Nanobody variants against Plasmodium L-dopachrome isomerase

This site on Plasmodium L-dopachrome isomerase mixes aromatic and aliphatic side chains with charged groups and exposed backbone. A binder must fit that uneven surface while compensating for the water it displaces from polar atoms.

Target sequence: MPCCQVSTNINASDDDAKKALSQIENAISQVLGKPLGYIMSNLDYQKHMRFGGSHDGFCFVRVTSLGGINKSNNSSLADKITKILASTLNVKSERVFIEFKDCSAQNFAFNGSLFG

Starting nanobody (VHH) sequence: QLQLVESGGGLVQAGGSLRLSCTASGSSNYMGWFRQGPGKEREFVAYIDVSTGSPYYADSVKGRFTISRDNAKNTLYLQMNSLKSEDTAVYYCAADSGGRVEYNVWGKGTRVTVSS

Structure prediction before any mutation:
């Protein structure tokens, strides 16, 4: 059940946004071993975003998962996701910021029931 | 309830091969192999979509390991070739049960030691 949320001030085309999300989901599945059918993602266009005192193209990414959040996996995902966004959205890699969050089973629900 | 039993672990020389088995007592949508090396976090190795037979691999094992399943025996296999000392770990079989979007059933593990 991993989730990836991308907030960006880059106004990507529909095709580029879909490609970015598909490639990110594949990267998450490959690193965490979570089935593709259980991964969710979105890309939100935010007209006004700043980082480092600048309005230049920027991506803020949140990766949430029920397990699999650790230094090794996070390092691999940070590299893969940054490269995907640089390629699909033309954002500079130094303007991609990623937060990883490990979620406990009792704090996640699906189909009306908690995981834990 | 679904139970998973691994077998086939052992001592093998670097460059050698070993095949792991995991017998399942029930049905699942996804089955996979994970491993935990000495002093390391548990990491993804490979998973298979039970319905399609499609395999998925971690980068570290791609091209060397092959995951497969015998539907009639309800048994998951991991063929490990070109083994390296870095492959030394306890290998765990995992599966989802009861329509979960998460691996909620785990075997006890089988130990693989690769000597130089």
């Amino acid at each position: 059940m991993p989730c990836c949320q991308v907030s960006t001030n880059i106004n990507a085309s529909d095709d580029d946004a879909k490609k970015a999300l598909s490639q990110i989901e594949n990267a998450i599945s490959q690193v965490l071993g979570k089935p593709l059918g259980y991964i969710m993602s979105n890309l939100d266009y935010q007209k006004h975003m700043r980082f480092g005192g600048s309005h230049d193209g920027f991506c803020f990414v949140r990766v949430t998962s029920l397990g699999g959040i650790n230094k090794s996996n996070n390092s691999s995902l940070a590299d893969k996701i940054t490269k995907i966004l640089a390629s699909t959205l033309n954002v500079k890699s130094e303007r991609v910021f990623i937060e990883f969050k490990d979620c406990s089973a009792q704090n996640f629900a699906f189909n009306g029931s908690l995981f834990g | 309830q679904l139970q998973l039993v691994e077998s086939g672990g052992g001592l093998v020389q670097a460059g050698g091969s070993l095949r792991l088995s995991c017998t399942a007592s029930g049905s699942s949508n996804y089955m996979g192999w994970f491993r935990q090396g000495p002093g390391k976090e548990r990491e993804f190795v490979a998973y298979i979509d039970v319905s399609t037979g499609s395999p998925y691999y971690a980068d570290s094992v791609k091209g060397r390991f092959t995951i497969s399943r015998d539907n009639a025996k309800n048994t998951l296999y991991l063929q490990m070739n070109s083994l390296k000392s870095e492959d030394t770990a306890v290998y765990y079989c995992a599966a989802d049960s009861g329509g979960r979007v998460e691996y909620n059933v785990w075997g006890k593990g089988t130990r693989v030691t690769v000597s130089s």

All structures and outcomes here are computed predictions, plausible but untested by experiment. Residues are numbered sequentially along each chain, without an antibody numbering scheme. Each substitution is made in the binder, on the best design so far, and is judged against that design.

1. Q: Binder V101 lies against target Y38, F110 and F115 and shares a backbone hydrogen bond with target M1. What does V101P do?
A: Predicted affinity is higher, and P101 is carried forward. Proline keeps the aromatic contacts, though this model lacks the M1 bond. Binder R100 gains hydrogen bonds to the target backbone at F110 and S113, and binder Y103 reaches target Y38. The ring may steady the loop in a useful shape.

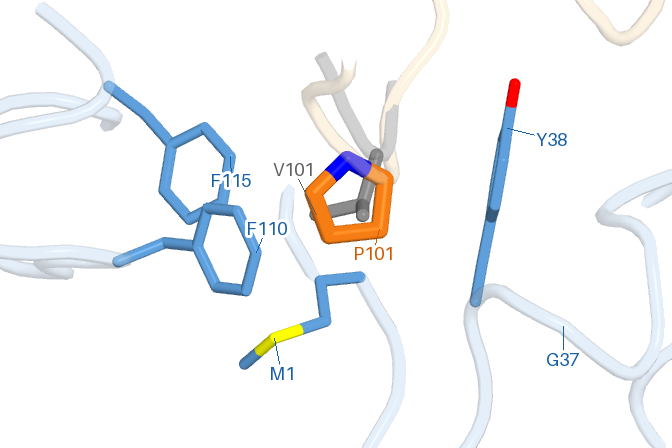
V101P near target M1, Y38, F110 and F115, with the old side chain gray, the new one orange and target residues blue. These views use one predicted model apiece and draw its polar contacts as dashes; some don't hold up in repeat predictions, and the text doesn't count them.

2. Q: Binder Y103 hydrogen-bonds to the backbone of target G33 and rests on P35 and Y38. How does Y103D fare?
A: Predicted affinity is much lower. The variant cannot be placed reliably, so its contacts are unknown. A short, charged side chain probably cannot replace tyrosine's reach and broad surface.

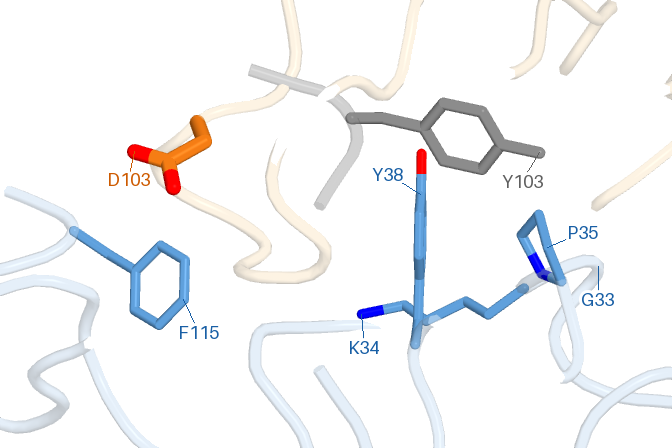
Y103D laid onto the earlier design's pose, beside target G33, K34, P35 and Y38.

3. Q: Binder R100 bonds to the target backbone at F110 and S113 and touches F110 and F115. What follows from R100Q?
A: The substitution is predicted to be beneficial and is kept. Of those contacts, glutamine retains only F115, so the contacts do not explain the gain.

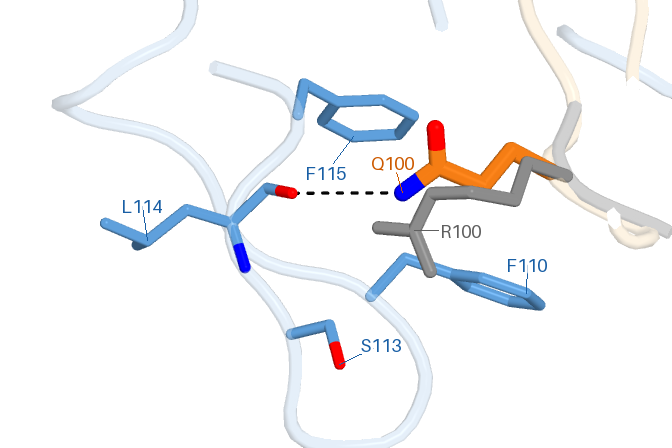
R100Q with target F110, S113, L114 and F115.

4. Q: Binder D96 touches and hydrogen-bonds to Y38, in a target helix. What is the effect of D96M?
A: It is predicted to be strongly deleterious. Methionine meets target P35 and Y38 without the hydrogen bond. Among other shifts, binder P101 loses a backbone bond to target M1 that is present in the best design so far. Nonpolar contact seems a poor replacement for the Y38 bond.

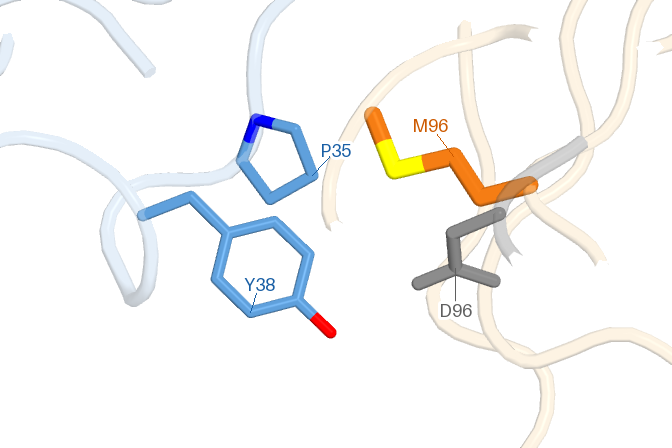
D96M beside target P35 and Y38.

5. Q: Binder G99 only grazes target F110. Does G99R change anything?
A: Predicted affinity is about the same, and glycine stays. Arginine also makes little contact, probably because it points toward solvent.

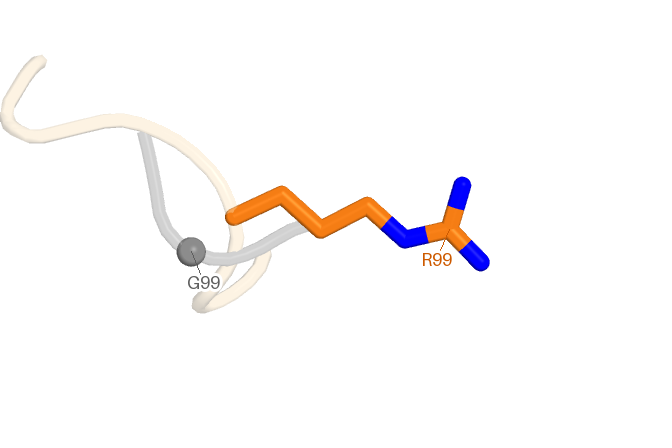
G99R, with no target residue close enough to draw.

6. Q: Binder P101 contacts target Y38, F110 and F115 and bonds to the M1 backbone. What happens with P101A?
A: Predicted affinity is lower. Alanine keeps the backbone bond but misses F115, suggesting a cost from its smaller surface or greater flexibility.

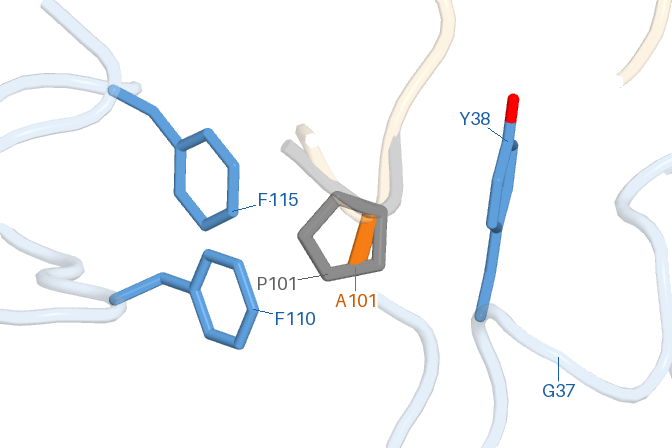
P101A among target Y38, F110 and F115.

7. Q: Binder E102 forms a salt bridge with target K34 and touches L66 and F115. How does E102L compare?
A: This round gives much lower predicted affinity. Leucine touches only F115, and neighbouring binder residues lose contacts too. Removing the charge that pairs with K34 is a likely cause.

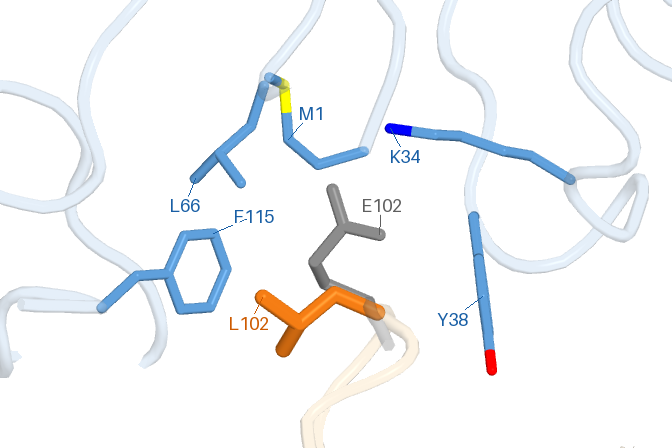
E102L near target K34, L66 and F115.

8. Q: Binder E102 again starts paired with target K34, beside L66 and F115. What does E102D do?
A: Predicted affinity is higher, so D102 joins P101 and Q100. Aspartate preserves the salt bridge and fits against target M1, K34, L66 and F115, although binder Y103 loses target P35. The shorter side chain may hold the same charge more snugly.

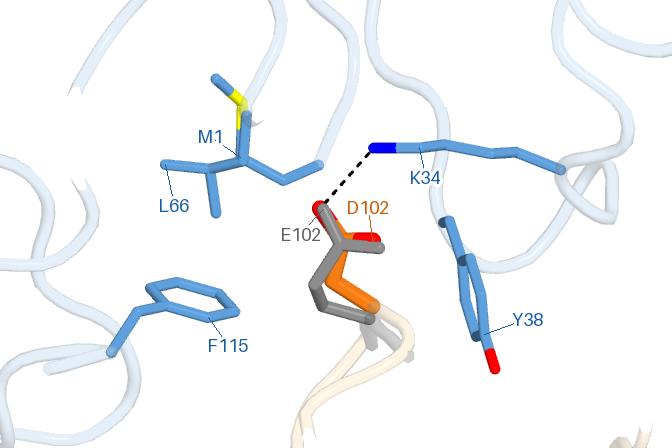
E102D near target M1, K34, L66 and F115.

9. Q: Binder D96 hydrogen-bonds to target Y38. What comes of D96Y?
A: Much lower affinity is predicted. Tyrosine lies against target P35 and Y38 but, like methionine, lacks the hydrogen bond. Both results suggest a need for a small polar acceptor.

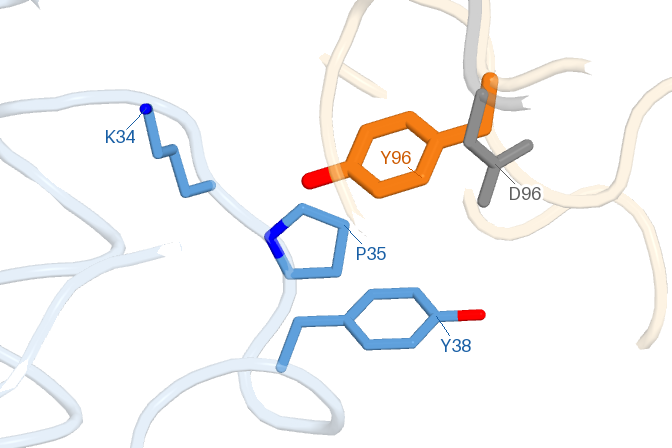
D96Y with target K34, P35 and Y38.

10. Q: Binder P101 sits against target Y38, F110 and F115. How does P101I perform?
A: The substitution is predicted to be deleterious. Isoleucine keeps the same partners and the bond to target M1, so the difference may lie in proline's constraint on the backbone.

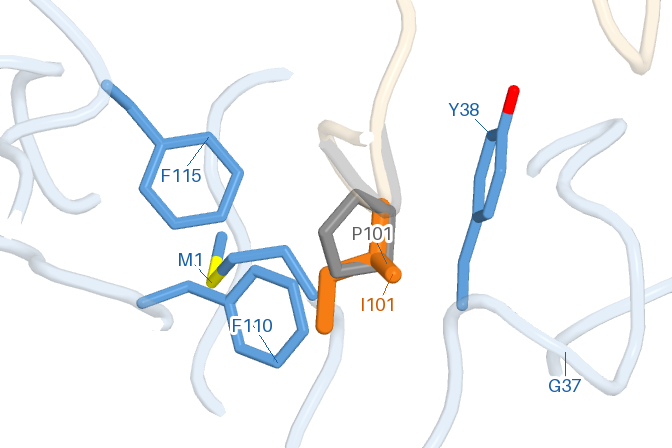
P101I among target M1, Y38, F110 and F115.

11. Q: Binder D102 pairs with target K34 and touches M1, L66 and F115. What is expected of D102A?
A: Predicted affinity is lower. Alanine reaches only F115, and the missing salt bridge and packing probably account for the drop.

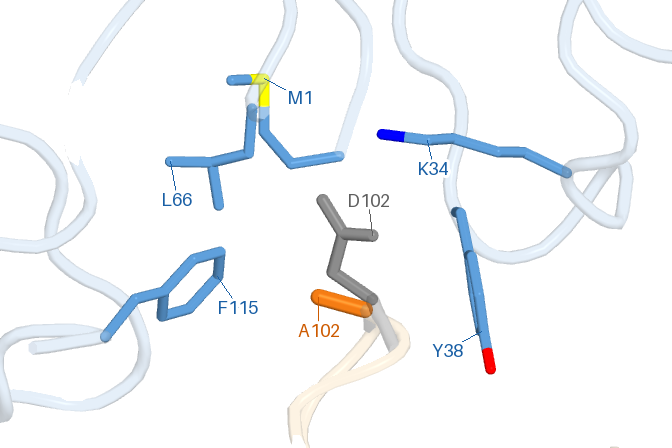
D102A beside target M1, K34, L66 and F115.

12. Q: Binder Y30 leans on target P35 and Y38. What does Y30R bring?
A: It is predicted to be strongly deleterious. Arginine touches the same residues, so contacts alone do not explain this. A flexible, charged chain may suit these rings less well than an aromatic face.

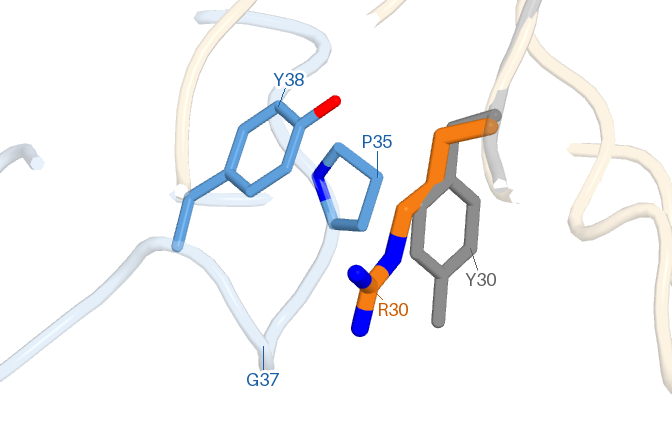
Y30R with target P35, G37 and Y38.

13. Q: Binder P101 meets target Y38, F110 and F115 and bonds to M1. What results from P101D?
A: Predicted affinity is far lower. Aspartate loses F115 and the M1 bond, and shielding its charge from water among aromatic rings is probably costly.

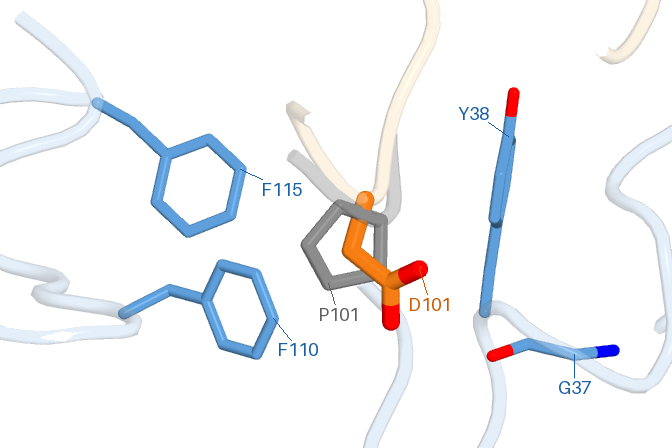
P101D among target Y38, F110 and F115.

14. Q: Binder G99 scarcely reaches target F110. How does G99P turn out?
A: Lower affinity is predicted. Contact with F110 remains marginal and offers no explanation. Since arginine is tolerated, proline may impose an unsuitable backbone shape here.

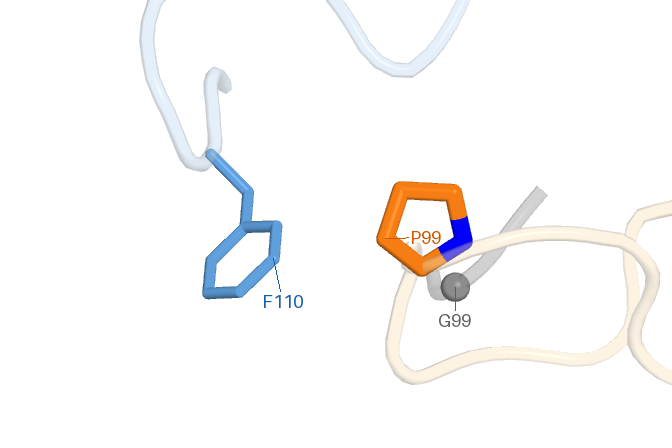
G99P near target F110.

15. Q: Binder Y103 now touches target G33, K34 and Y38 and bonds to the G33 backbone. What does Y103A do?
A: Predicted affinity is much lower, and no dependable binding arrangement emerges. Together with Y103D, this suggests that the tyrosine anchors the interface.

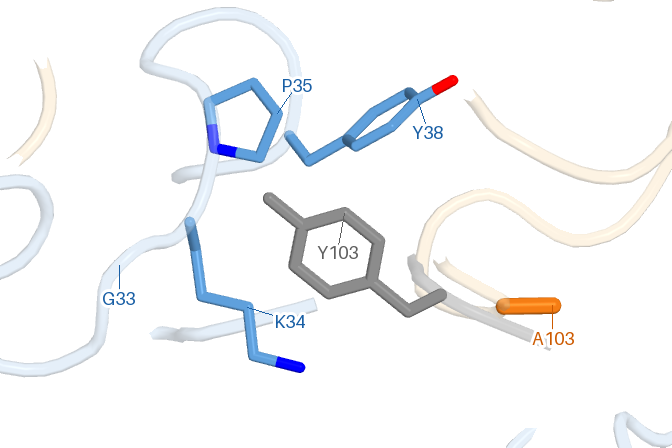
Y103A beside target G33, K34, P35 and Y38.

16. Q: Binder P101 still contacts target Y38, F110 and F115. How does P101A fare with binder D102 alongside?
A: It is again predicted to be deleterious. Alanine keeps F110 and the bond to target M1 but loses Y38 and F115, consistent with poorer coverage of the aromatic patch.

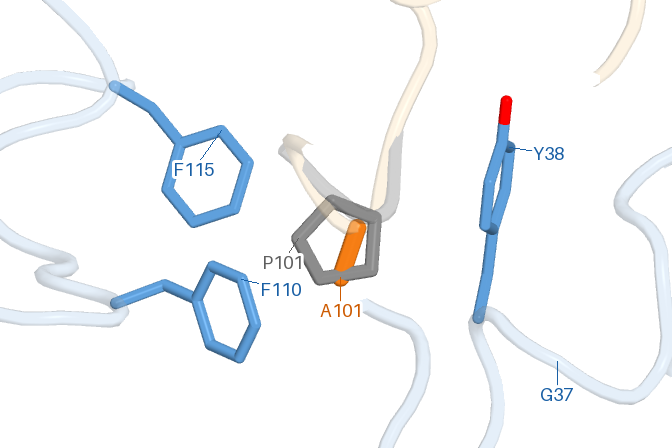
P101A with target G37, Y38, F110 and F115.

17. Q: Binder P101 occupies that same aromatic patch. What happens when P101V restores the starting residue?
A: Predicted affinity is lower, in agreement with round 1. Valine matches proline's contacts, but binder D102 loses target L66. Proline may help position its neighbours.

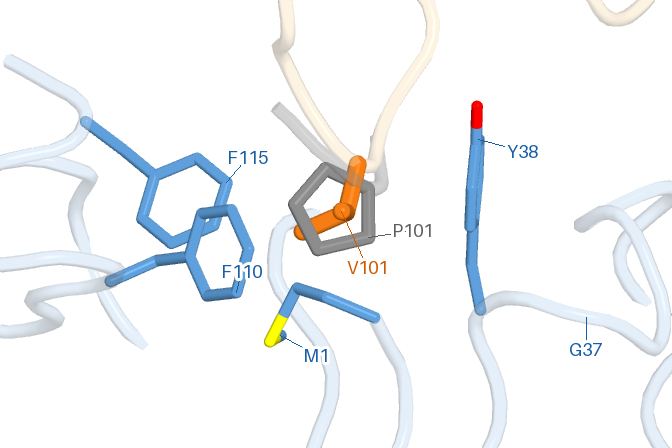
P101V among target M1, Y38, F110 and F115.

18. Q: Binder D102 bridges to target K34 and lies against M1, L66 and F115. What is the effect of D102S?
A: This substitution is predicted to be strongly deleterious. Serine retains only F115, and its hydroxyl apparently cannot replace the charge. The contacts do not explain why it costs more than alanine.

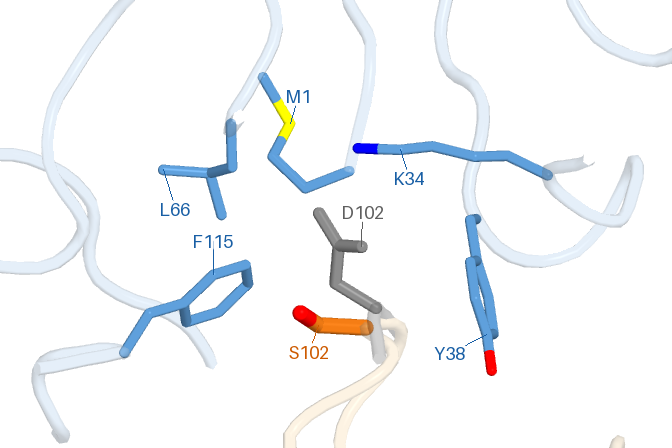
D102S near target M1, K34, L66 and F115.

The best design overall is R100Q/V101P/E102D, with a confidently modelled interface and much higher predicted affinity than the start.

Final sequence: QLQLVESGGGLVQAGGSLRLSCTASGSSNYMGWFRQGPGKEREFVAYIDVSTGSPYYADSVKGRFTISRDNAKNTLYLQMNSLKSEDTAVYYCAADSGGQPDYNVWGKGTRVTVSS

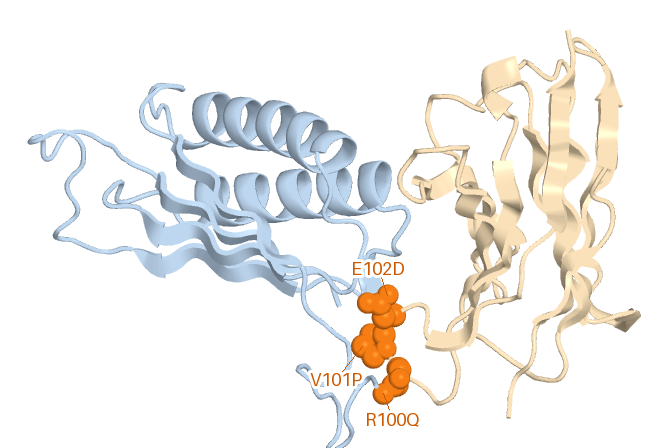
The final complex, with the target pale blue, the binder pale orange and the R100Q/V101P/E102D side chains as orange spheres.

The predictions favor proline at binder position 101, against target Y38, F110 and F115, and a short acidic side chain at binder 102, paired with target K34. They also favor keeping binder D96 to bond with target Y38, binder Y103 to reach the backbone of target G33, and binder Y30 against target P35 and Y38. Glutamine is preferred to arginine at binder 100, for unclear reasons. Binder E41, F44, Y47 and D59 also contact the target, but their preferences are untested.

In the binder, the predictions argue against bulky replacements at 96, uncharged residues at 102, small residues at 103, arginine at 30 and proline at 99. At 101, alanine, valine and isoleucine all fall short of proline, and aspartate is the least favored.